A helical minibinder against a hydrogenase maturation protease

The target was a hydrogenase maturation protease from Pseudomonadota, or possibly one domain of it. The binding site combined a hydrophobic patch on its helices, an acidic rim and a neighboring loop.

Target sequence: MSAASGNGVRPVVVFAIGNPSRGDDAIGPLIYARLTAWLDAQGLAESFDLYEDFQLQIEHAIDLKGRQMALFIDAGDNTPGPFTFSRIAPHEGIAHTSHALPPESVLQVYRQIEGEEPPPAFVLCVRGEQFGLGKPPGAAAESHIEQAWAFLAEICHPPELAVWMKAAAVA

Starting binder, 72 residues: NEEEREQIEEIKEEFEELKREAIDPRLALVVELAFEKGMEDVENGEMTPEELEEAMQRAERKLEEEREKAER

The two are predicted to dock like this:
Amino acid sequence: MSAASGNGVRPVVVFAIGNPSRGDDAIGPLIYARLTAWLDAQGLAESFDLYEDFQLQIEHAIDLKGRQMALFIDAGDNTPGPFTFSRIAPHEGIAHTSHALPPESVLQVYRQIEGEEPPPAFVLCVRGEQFGLGKPPGAAAESHIEQAWAFLAEICHPPELAVWMKAAAVA
Amino acid sequence: NEEEREQIEEIKEEFEELKREAIDPRLALVVELAFEKGMEDVENGEMTPEELEEAMQRAERKLEEEREKAER
């Protein structure tokens, strides 16, 4: 029943990305806080390691080792509303117009440092409308968060790879 | 400019020392990749030398965390 490895690595790792001071970019941090509390309430905390940061970093690849699944949670202004859920694969960076590191690049770093394929990885991207500094999330974003939350709660109780693969294929 | 080049050279020296201190080859590679990305961002004008220094400090903390896990 327990999926923890012999070194204590929990089977699911979650990276919630966003700047809470930038309007709808608070979506990641807000979902992080809700998921943390909810997993405790459901008795599921031991299946998840949750990380929060303003943006992805190279060293996040270290935290992929030994996982059964990885989930990246982010906000986007080009994402169809209310949210998308998709599987991603390692990809050496093609775009150079932004210093933000995409999750596919983190998976590629994993390949380089571990010499093996990363765990299956997924992105939950929630549609955001405004990202201005000092602004709170807007009403549309709050609605998108609730819809993404309902989906997230369903697939995390309990987390199963086959369920996540099916959900990402339908999207 | 000259001040930025000197700052970058100092950061590079610190980075090489950090890499040498990382006994685990996979952690040494993480440090190298982080520095290469940071240098690329500095050269493209997407990161300042101060932000590069912060990135190296972050990598150092991660190495220390991983070392402590391994000693357990």
């Amino acid at each position: 029943m327990s999926a923890a490895s012999g070194n204590g690595v929990r089977p699911v790792v979650v990276f919630a990305i966003g700047n809470p001071s930038r309007g709808d970019d608070a979506i990641g941090p807000l979902i992080y806080a809700r998921l943390t509390a909810w997993l405790d309430a459901q008795g599921l905390a031991e299946s998840f390691d949750l990380y929060e940061d303003f943006q992805l970093q190279i060293e996040h690849a270290i935290d992929l080792k030994g996982r059964q699944m990885a989930l990246f949670i982010d906000a986007g202004d080009n994402t169809p509303g209310p949210f998308t859920f998709s599987r991603i694969a390692p990809h050496e960076g093609i775009a150079h117009t932004s210093h933000a590191l995409p999750p596919e690049s983190v998976l590629q770093v994993y390949r380089q440092i571990e010499g093996e394929e990363p765990p299956p990885a997924f992105v939950l991207c929630v549609r955001g409308e405004q990202f201005g500094l000092g602004k709170p999330p807007g009403a549309a974003a709050e609605s998108h968060i609730e819809q993404a939350w309902a989906f997230l709660a369903e697939i995390c109780h309990p987390p199963e790879l086959a369920v996540w693969m099916k959900a990402a294929a339908v999207a | 400019n000259e001040e930025e080049r000197e700052q970058i050279e100092e950061i590079k020296e610190e980075f090489e020392e950090l890499k040498r201190e990382a006994i685990d080859p996979r952690l040494a590679l993480v440090v190298e990749l982080a520095f290469e990305k940071g240098m690329e961002d500095v050269e493209n004008g997407e990161m300042t030398p101060e932000e590069l220094e912060e990135a190296m400090q972050r990598a150092e903390r991660k190495l220390e965390e991983e070392r402590e896990k391994a000693e357990r």

On the target, I58, I62, V109 and I113 formed the patch, E59, D63 and E114 lined the rim, and the loop included I94 through L101. The binder laid helix 2 across the patch, while helix 3 faced target Q57, E59 and D63. All structures and binding outcomes here came from computation, and none was measured. Each round mutated the reference, meaning the best design up to that point, and was compared with it. Mutations always refer to the binder.

1. R26E+D41E+K62R. Binder R26 had rested against target I113 and formed a salt bridge with E114, K62 had paired with target D63, and D41 had no steady partner. The variant came out far behind in the prediction and was dropped. It could not be placed reliably on the target, so no new contacts could be read. The charge reversal was the likeliest culprit, since it would put one carboxylate beside another.

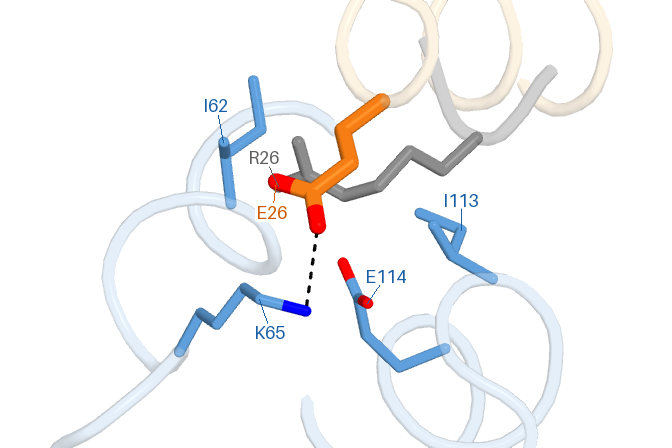
R26E near target I62, K65, I113 and E114, with the old side chain in gray, the new one in orange and target residues in blue. The close-ups each come from a single predicted structure, whose polar contacts are dashed; only those that persist from model to model count as bonds in the text.

2. L33K+E46D+R58Q. Binder L33 had covered target V109 and Q112, E46 had touched target S98, and R58 had made a hydrogen bond to target Q57 and a salt bridge with E59. Predicted affinity decreased sharply, and no dependable binding mode emerged. Lysine would bring a charge onto a nonpolar surface, while glutamine would give up an ion pair. Either could have accounted for the loss.

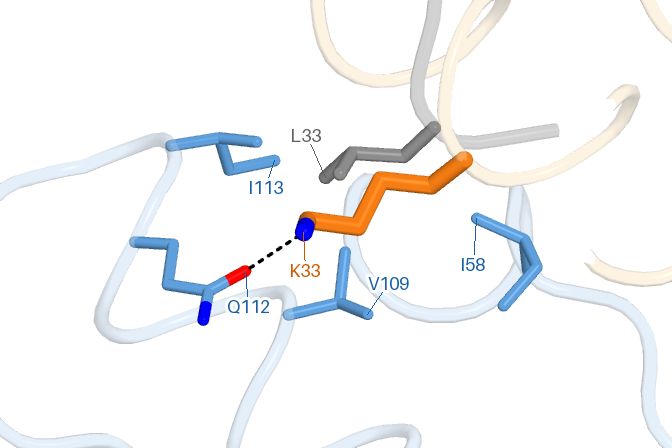
L33K beside target I58, V109, Q112 and I113.

3. R26K+L29F+L33F+E46D. Binder R26, L29 and L33 had lined the target helix bearing V109, Q112, I113 and E114, and E46 had met target S98. The set was predicted to diminish binding greatly, leaving the binder's position uncertain. Every charge was preserved, which suggested a problem of shape: rigid rings may not have fitted where the leucines did, or the shorter charged side chains may have missed their partners.

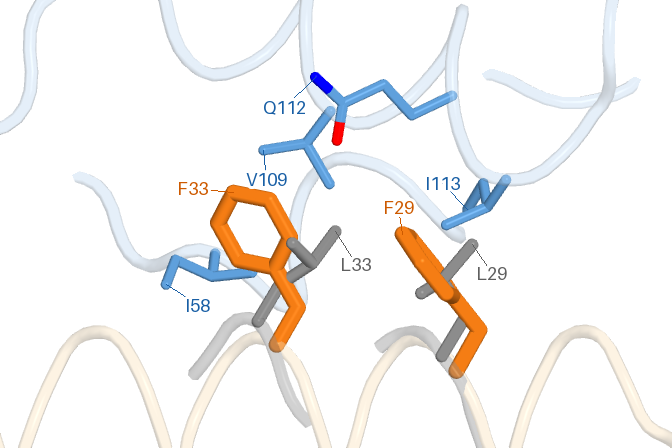
L29F+L33F with target I58, V109, Q112 and I113.

4. V30L+K37S+E46L+R58K. Binder V30 had nestled among target E59, I62 and I113, and K37 had lain along target I58 and L101. Binder E46 had touched target S98, and R58 had held target Q57 and E59. This combination fell far behind in the prediction. With no trustworthy complex to inspect, I could only infer that serine was too short to replace lysine's packing, or that K58 lacked arginine's reach.

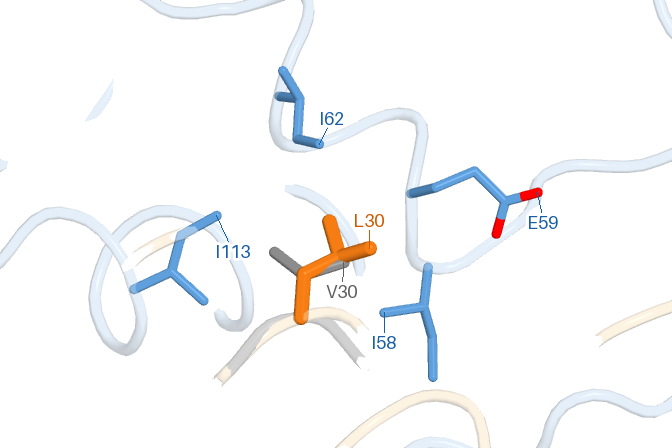
V30L among target I58, E59, I62 and I113.

5. R26L+L29I+E66Q. Binder R26 had paired with target E114, L29 had leaned on target Q112 and I113, and E66 had touched target I62 near the like charge of D63. A large decrease in predicted affinity followed, so the starting design remained the reference. The variant had no well-defined docking position. Any relief from neutralizing E66 was probably outweighed by the lost salt bridge or by the changed branching at position 29.

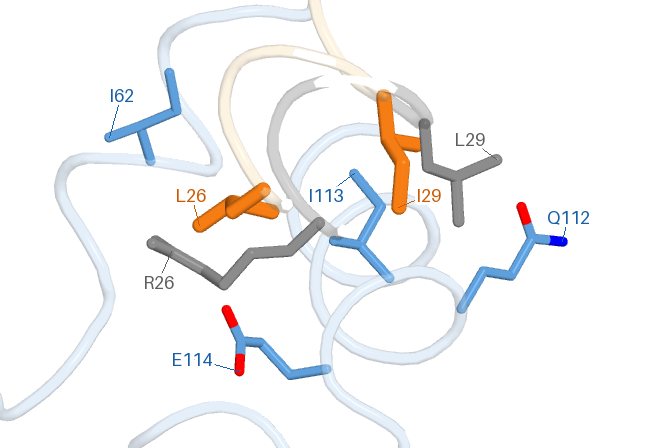
R26L+L29I near target I62, Q112, I113 and E114.

6. E40G+D41L+A59V. Neither E40 nor D41, both on binder helix 2, had a steady target contact, and A59 had only grazed target E59. Predicted affinity increased, and the variant became the reference. The new L41 packed against target S98 and H99, whereas G40 stayed out of contact and V59 remained marginal. Extending the interface onto the loop was the most plausible explanation, although removing acidic groups near an acidic site may also have helped. No mutation was tested alone.

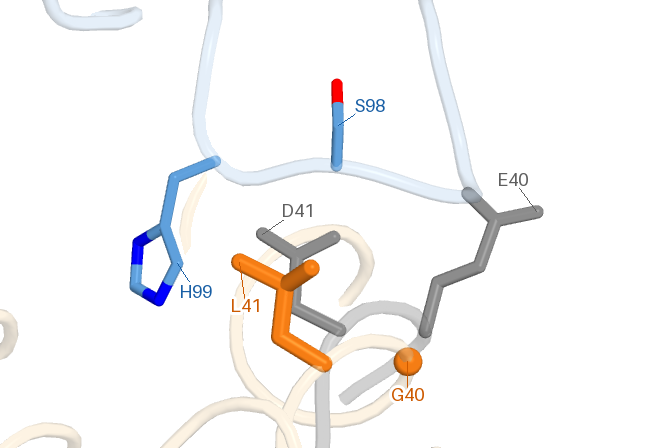
E40G+D41L with target S98 and H99.

7. R26H+L29M+N44Q+K62N. Binder R26 and K62 had formed salt bridges with target E114 and D63, respectively. L29 had contacted target Q112 and I113, and N44 had brushed target H96 and T97. The prediction put this variant far behind the reference, without a reliable placement. Asparagine is neutral and histidine mostly so, and the binder had probably lost its charge pairing on both sides of the patch.

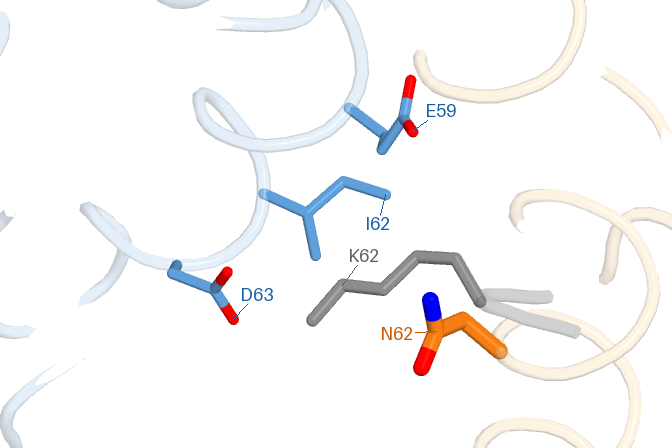
K62N, with the variant laid onto the earlier design's pose, beside target E59, I62 and D63.

8. A34M+E46S+V59R. Binder A34 and V59 had lightly touched target I58 and E59, respectively, and E46 had made a backbone hydrogen bond with target H99. These mutations were predicted to diminish binding severely. Yet M34 packed against target I58, S46 kept the backbone bond, L33 packed more extensively, and R59 bonded to target Q57 and E59. Meanwhile, binder R58 lost its hold on target Q57, and K37 lost its hydrogen bond to the target H99 backbone. The new contacts may have displaced more valuable ones.

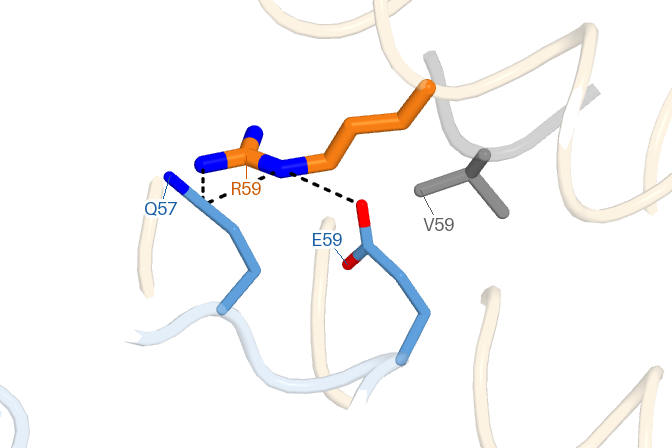
V59R next to target Q57 and E59.

9. V30L+L41N+K62Q. Binder V30 had sat against target E59, I62 and I113, L41 had covered target S98 and H99, and K62 had paired with target D63. Predicted affinity decreased. L30 additionally reached target I58, but N41 only skimmed the loop, and Q62 kept its packing without the salt bridge. Binder L27 also came off target I62, and K37 switched its hydrogen bond from the backbone of target H99 to that of S98. The lost packing and charge pairing probably outweighed anything the larger leucine offered.

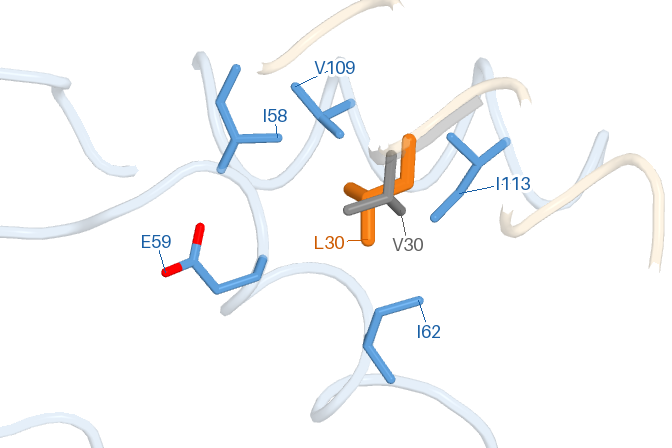
V30L surrounded by target I58, E59, I62, V109 and I113.

10. L33Y+A34E+L41V+E66D. In the reference, L33 and A34 had made glancing contact around target I58, L41 had rested on the target loop, and E66 had touched target I62. The variant came out far behind in the prediction, and its binding geometry was unresolved. I suspected the polar groups at positions 33 and 34, because burying a carboxylate or a phenol without a hydrogen-bonding partner is costly.

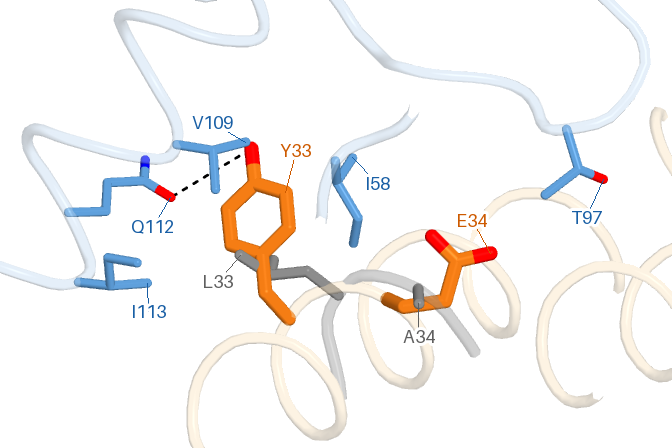
L33Y+A34E with target I58, T97, V109, Q112 and I113.

11. R26D+L29F+N44Y+E66W. Binder R26 and L29 had shared target I113, with R26 also bridging to target E114. N44 had just reached target H96 and T97, and E66 had met target I62. Predicted affinity decreased steeply. The aromatic side chains all found surfaces, F29 on target Q112 and I113, Y44 on target T97 and W66 on target I62. However, D26 faced the like charge of target E114, and binder K37 lost its bond to target H99 and its packing against L101. Added bulk apparently could not compensate.

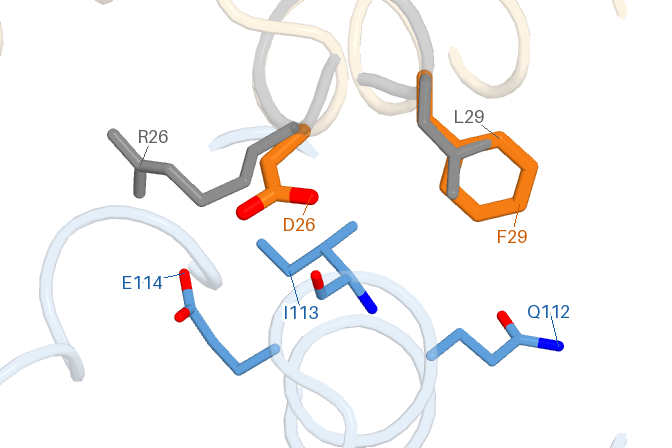
R26D+L29F alongside target Q112, I113 and E114.

12. L41S+E46S+R58N+E66F. Binder L41 and E46 had engaged the target loop around H99, R58 had bonded to target Q57 and E59, and E66 had lain against target I62. Together the mutations were predicted to diminish binding greatly, and the round 6 design stayed the reference. F66 still contacted target I62, though binder K62 no longer did. S41 and N58 retained only faint contact, and S46 had nothing steady. The shorter side chains probably could not span the gap to the target.

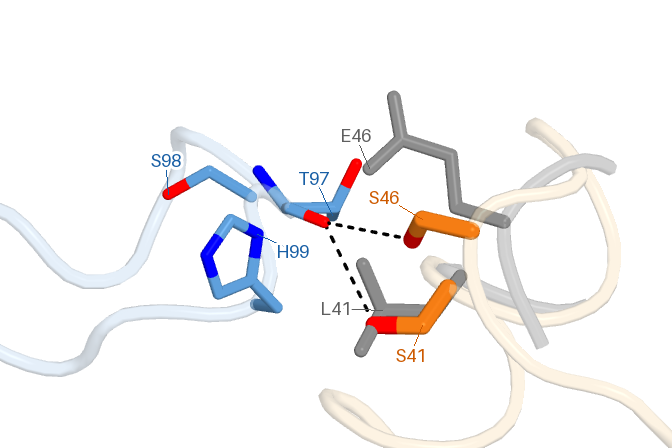
L41S+E46S near target T97, S98 and H99.

13. E4D+K37R+K62R. Binder E4 had no steady contact. K37 had packed against target I58 and L101 while bonding to the H99 backbone, and K62 had lain across target E59 and I62 to pair with D63. The variant came out ahead in the prediction and was carried forward as the reference. R37 kept those contacts, added packing on target I94, and also bonded to the backbone of target A95 and S98. R62 added a bond to the target E59 backbone, while binder E66 no longer approached target I62 or D63. Arginine's broad array of hydrogen-bond donors plausibly suited both sites, though their contributions were not separated. The result also made K62R an unlikely cause of the loss in round 1.

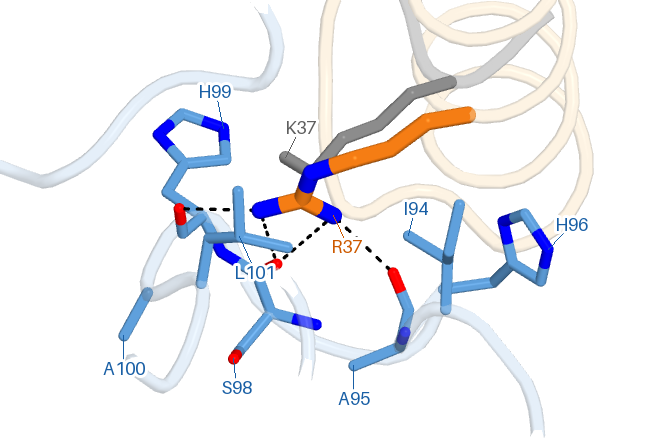
K37R against the target loop, including I94, A95, S98, H99 and L101.

14. P25G+F35Y+Q57E. None of these binder residues had a persistent target contact. Predicted affinity was essentially unchanged, and the mutations were not kept. Their replacements also stayed clear of the target. Binder R37 lost its bond to target S98, and L41 its packing there, which suggested that those particular contacts were dispensable.

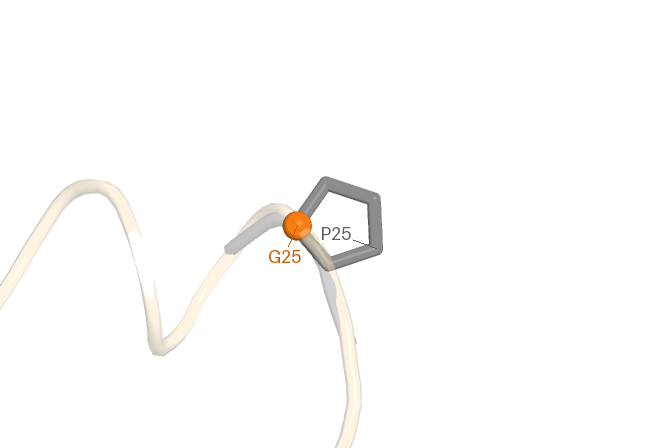
P25G, with no target residue near enough to be drawn.

15. I11T+E21G+G38A+E65I. These positions were spread over the binder's three helices, and none had steadily touched the target. The combination was predicted to boost binding and became the reference. The new residues made no steady contacts either, so the interface did not explain the gain. Alanine in place of glycine might have stiffened helix 2, but that remained a guess.

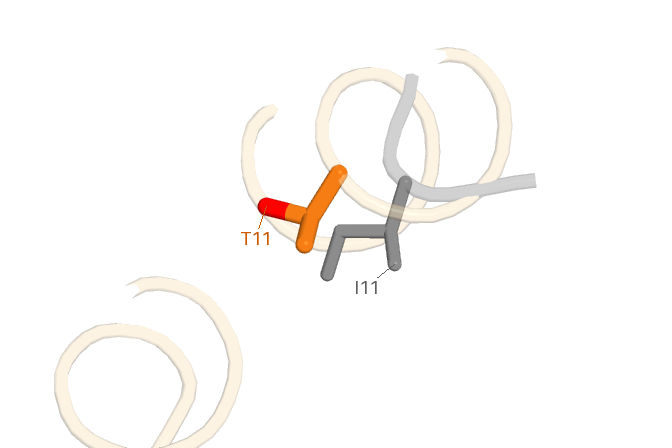
I11T, with no target residue close enough to appear.

The best design overall came from round 15 and finished far ahead of the start in the prediction. It carried E4D+I11T+E21G+K37R+G38A+E40G+D41L+A59V+K62R+E65I, accumulated in rounds 6, 13 and 15, and its interface was modelled with confidence.

Final binder: NEEDREQIEETKEEFEELKRGAIDPRLALVVELAFERAMGLVENGEMTPEELEEAMQRVERRLEIEREKAER

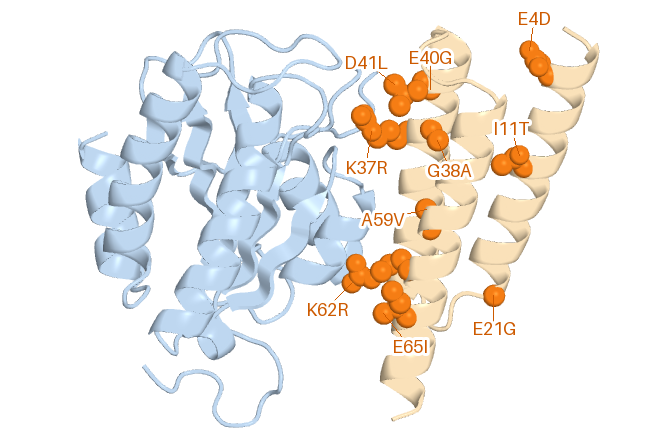
The whole final complex, with the target in pale blue, the binder in pale orange and side chains that differ from the start as orange spheres.

Against this target, the predictions favored an aliphatic face on binder helix 2, with L27, L29, V30, L33 and A34 covering target I58, I62, V109 and I113. Around it they favored long, positive side chains: binder R26 for target E114, R58 for target Q57 and E59, and R62 for target D63. At the target loop, the preferred designs had arginine at binder position 37 to bond to the backbone and leucine at 41 to pack alongside it.

The predictions disfavored variants that reversed or removed those positive charges, shortened the side chains reaching the loop, or put charged or bulky groups into the aliphatic face, even when new contacts appeared. Because mutations always came in groups, these position-by-position preferences remained inferences.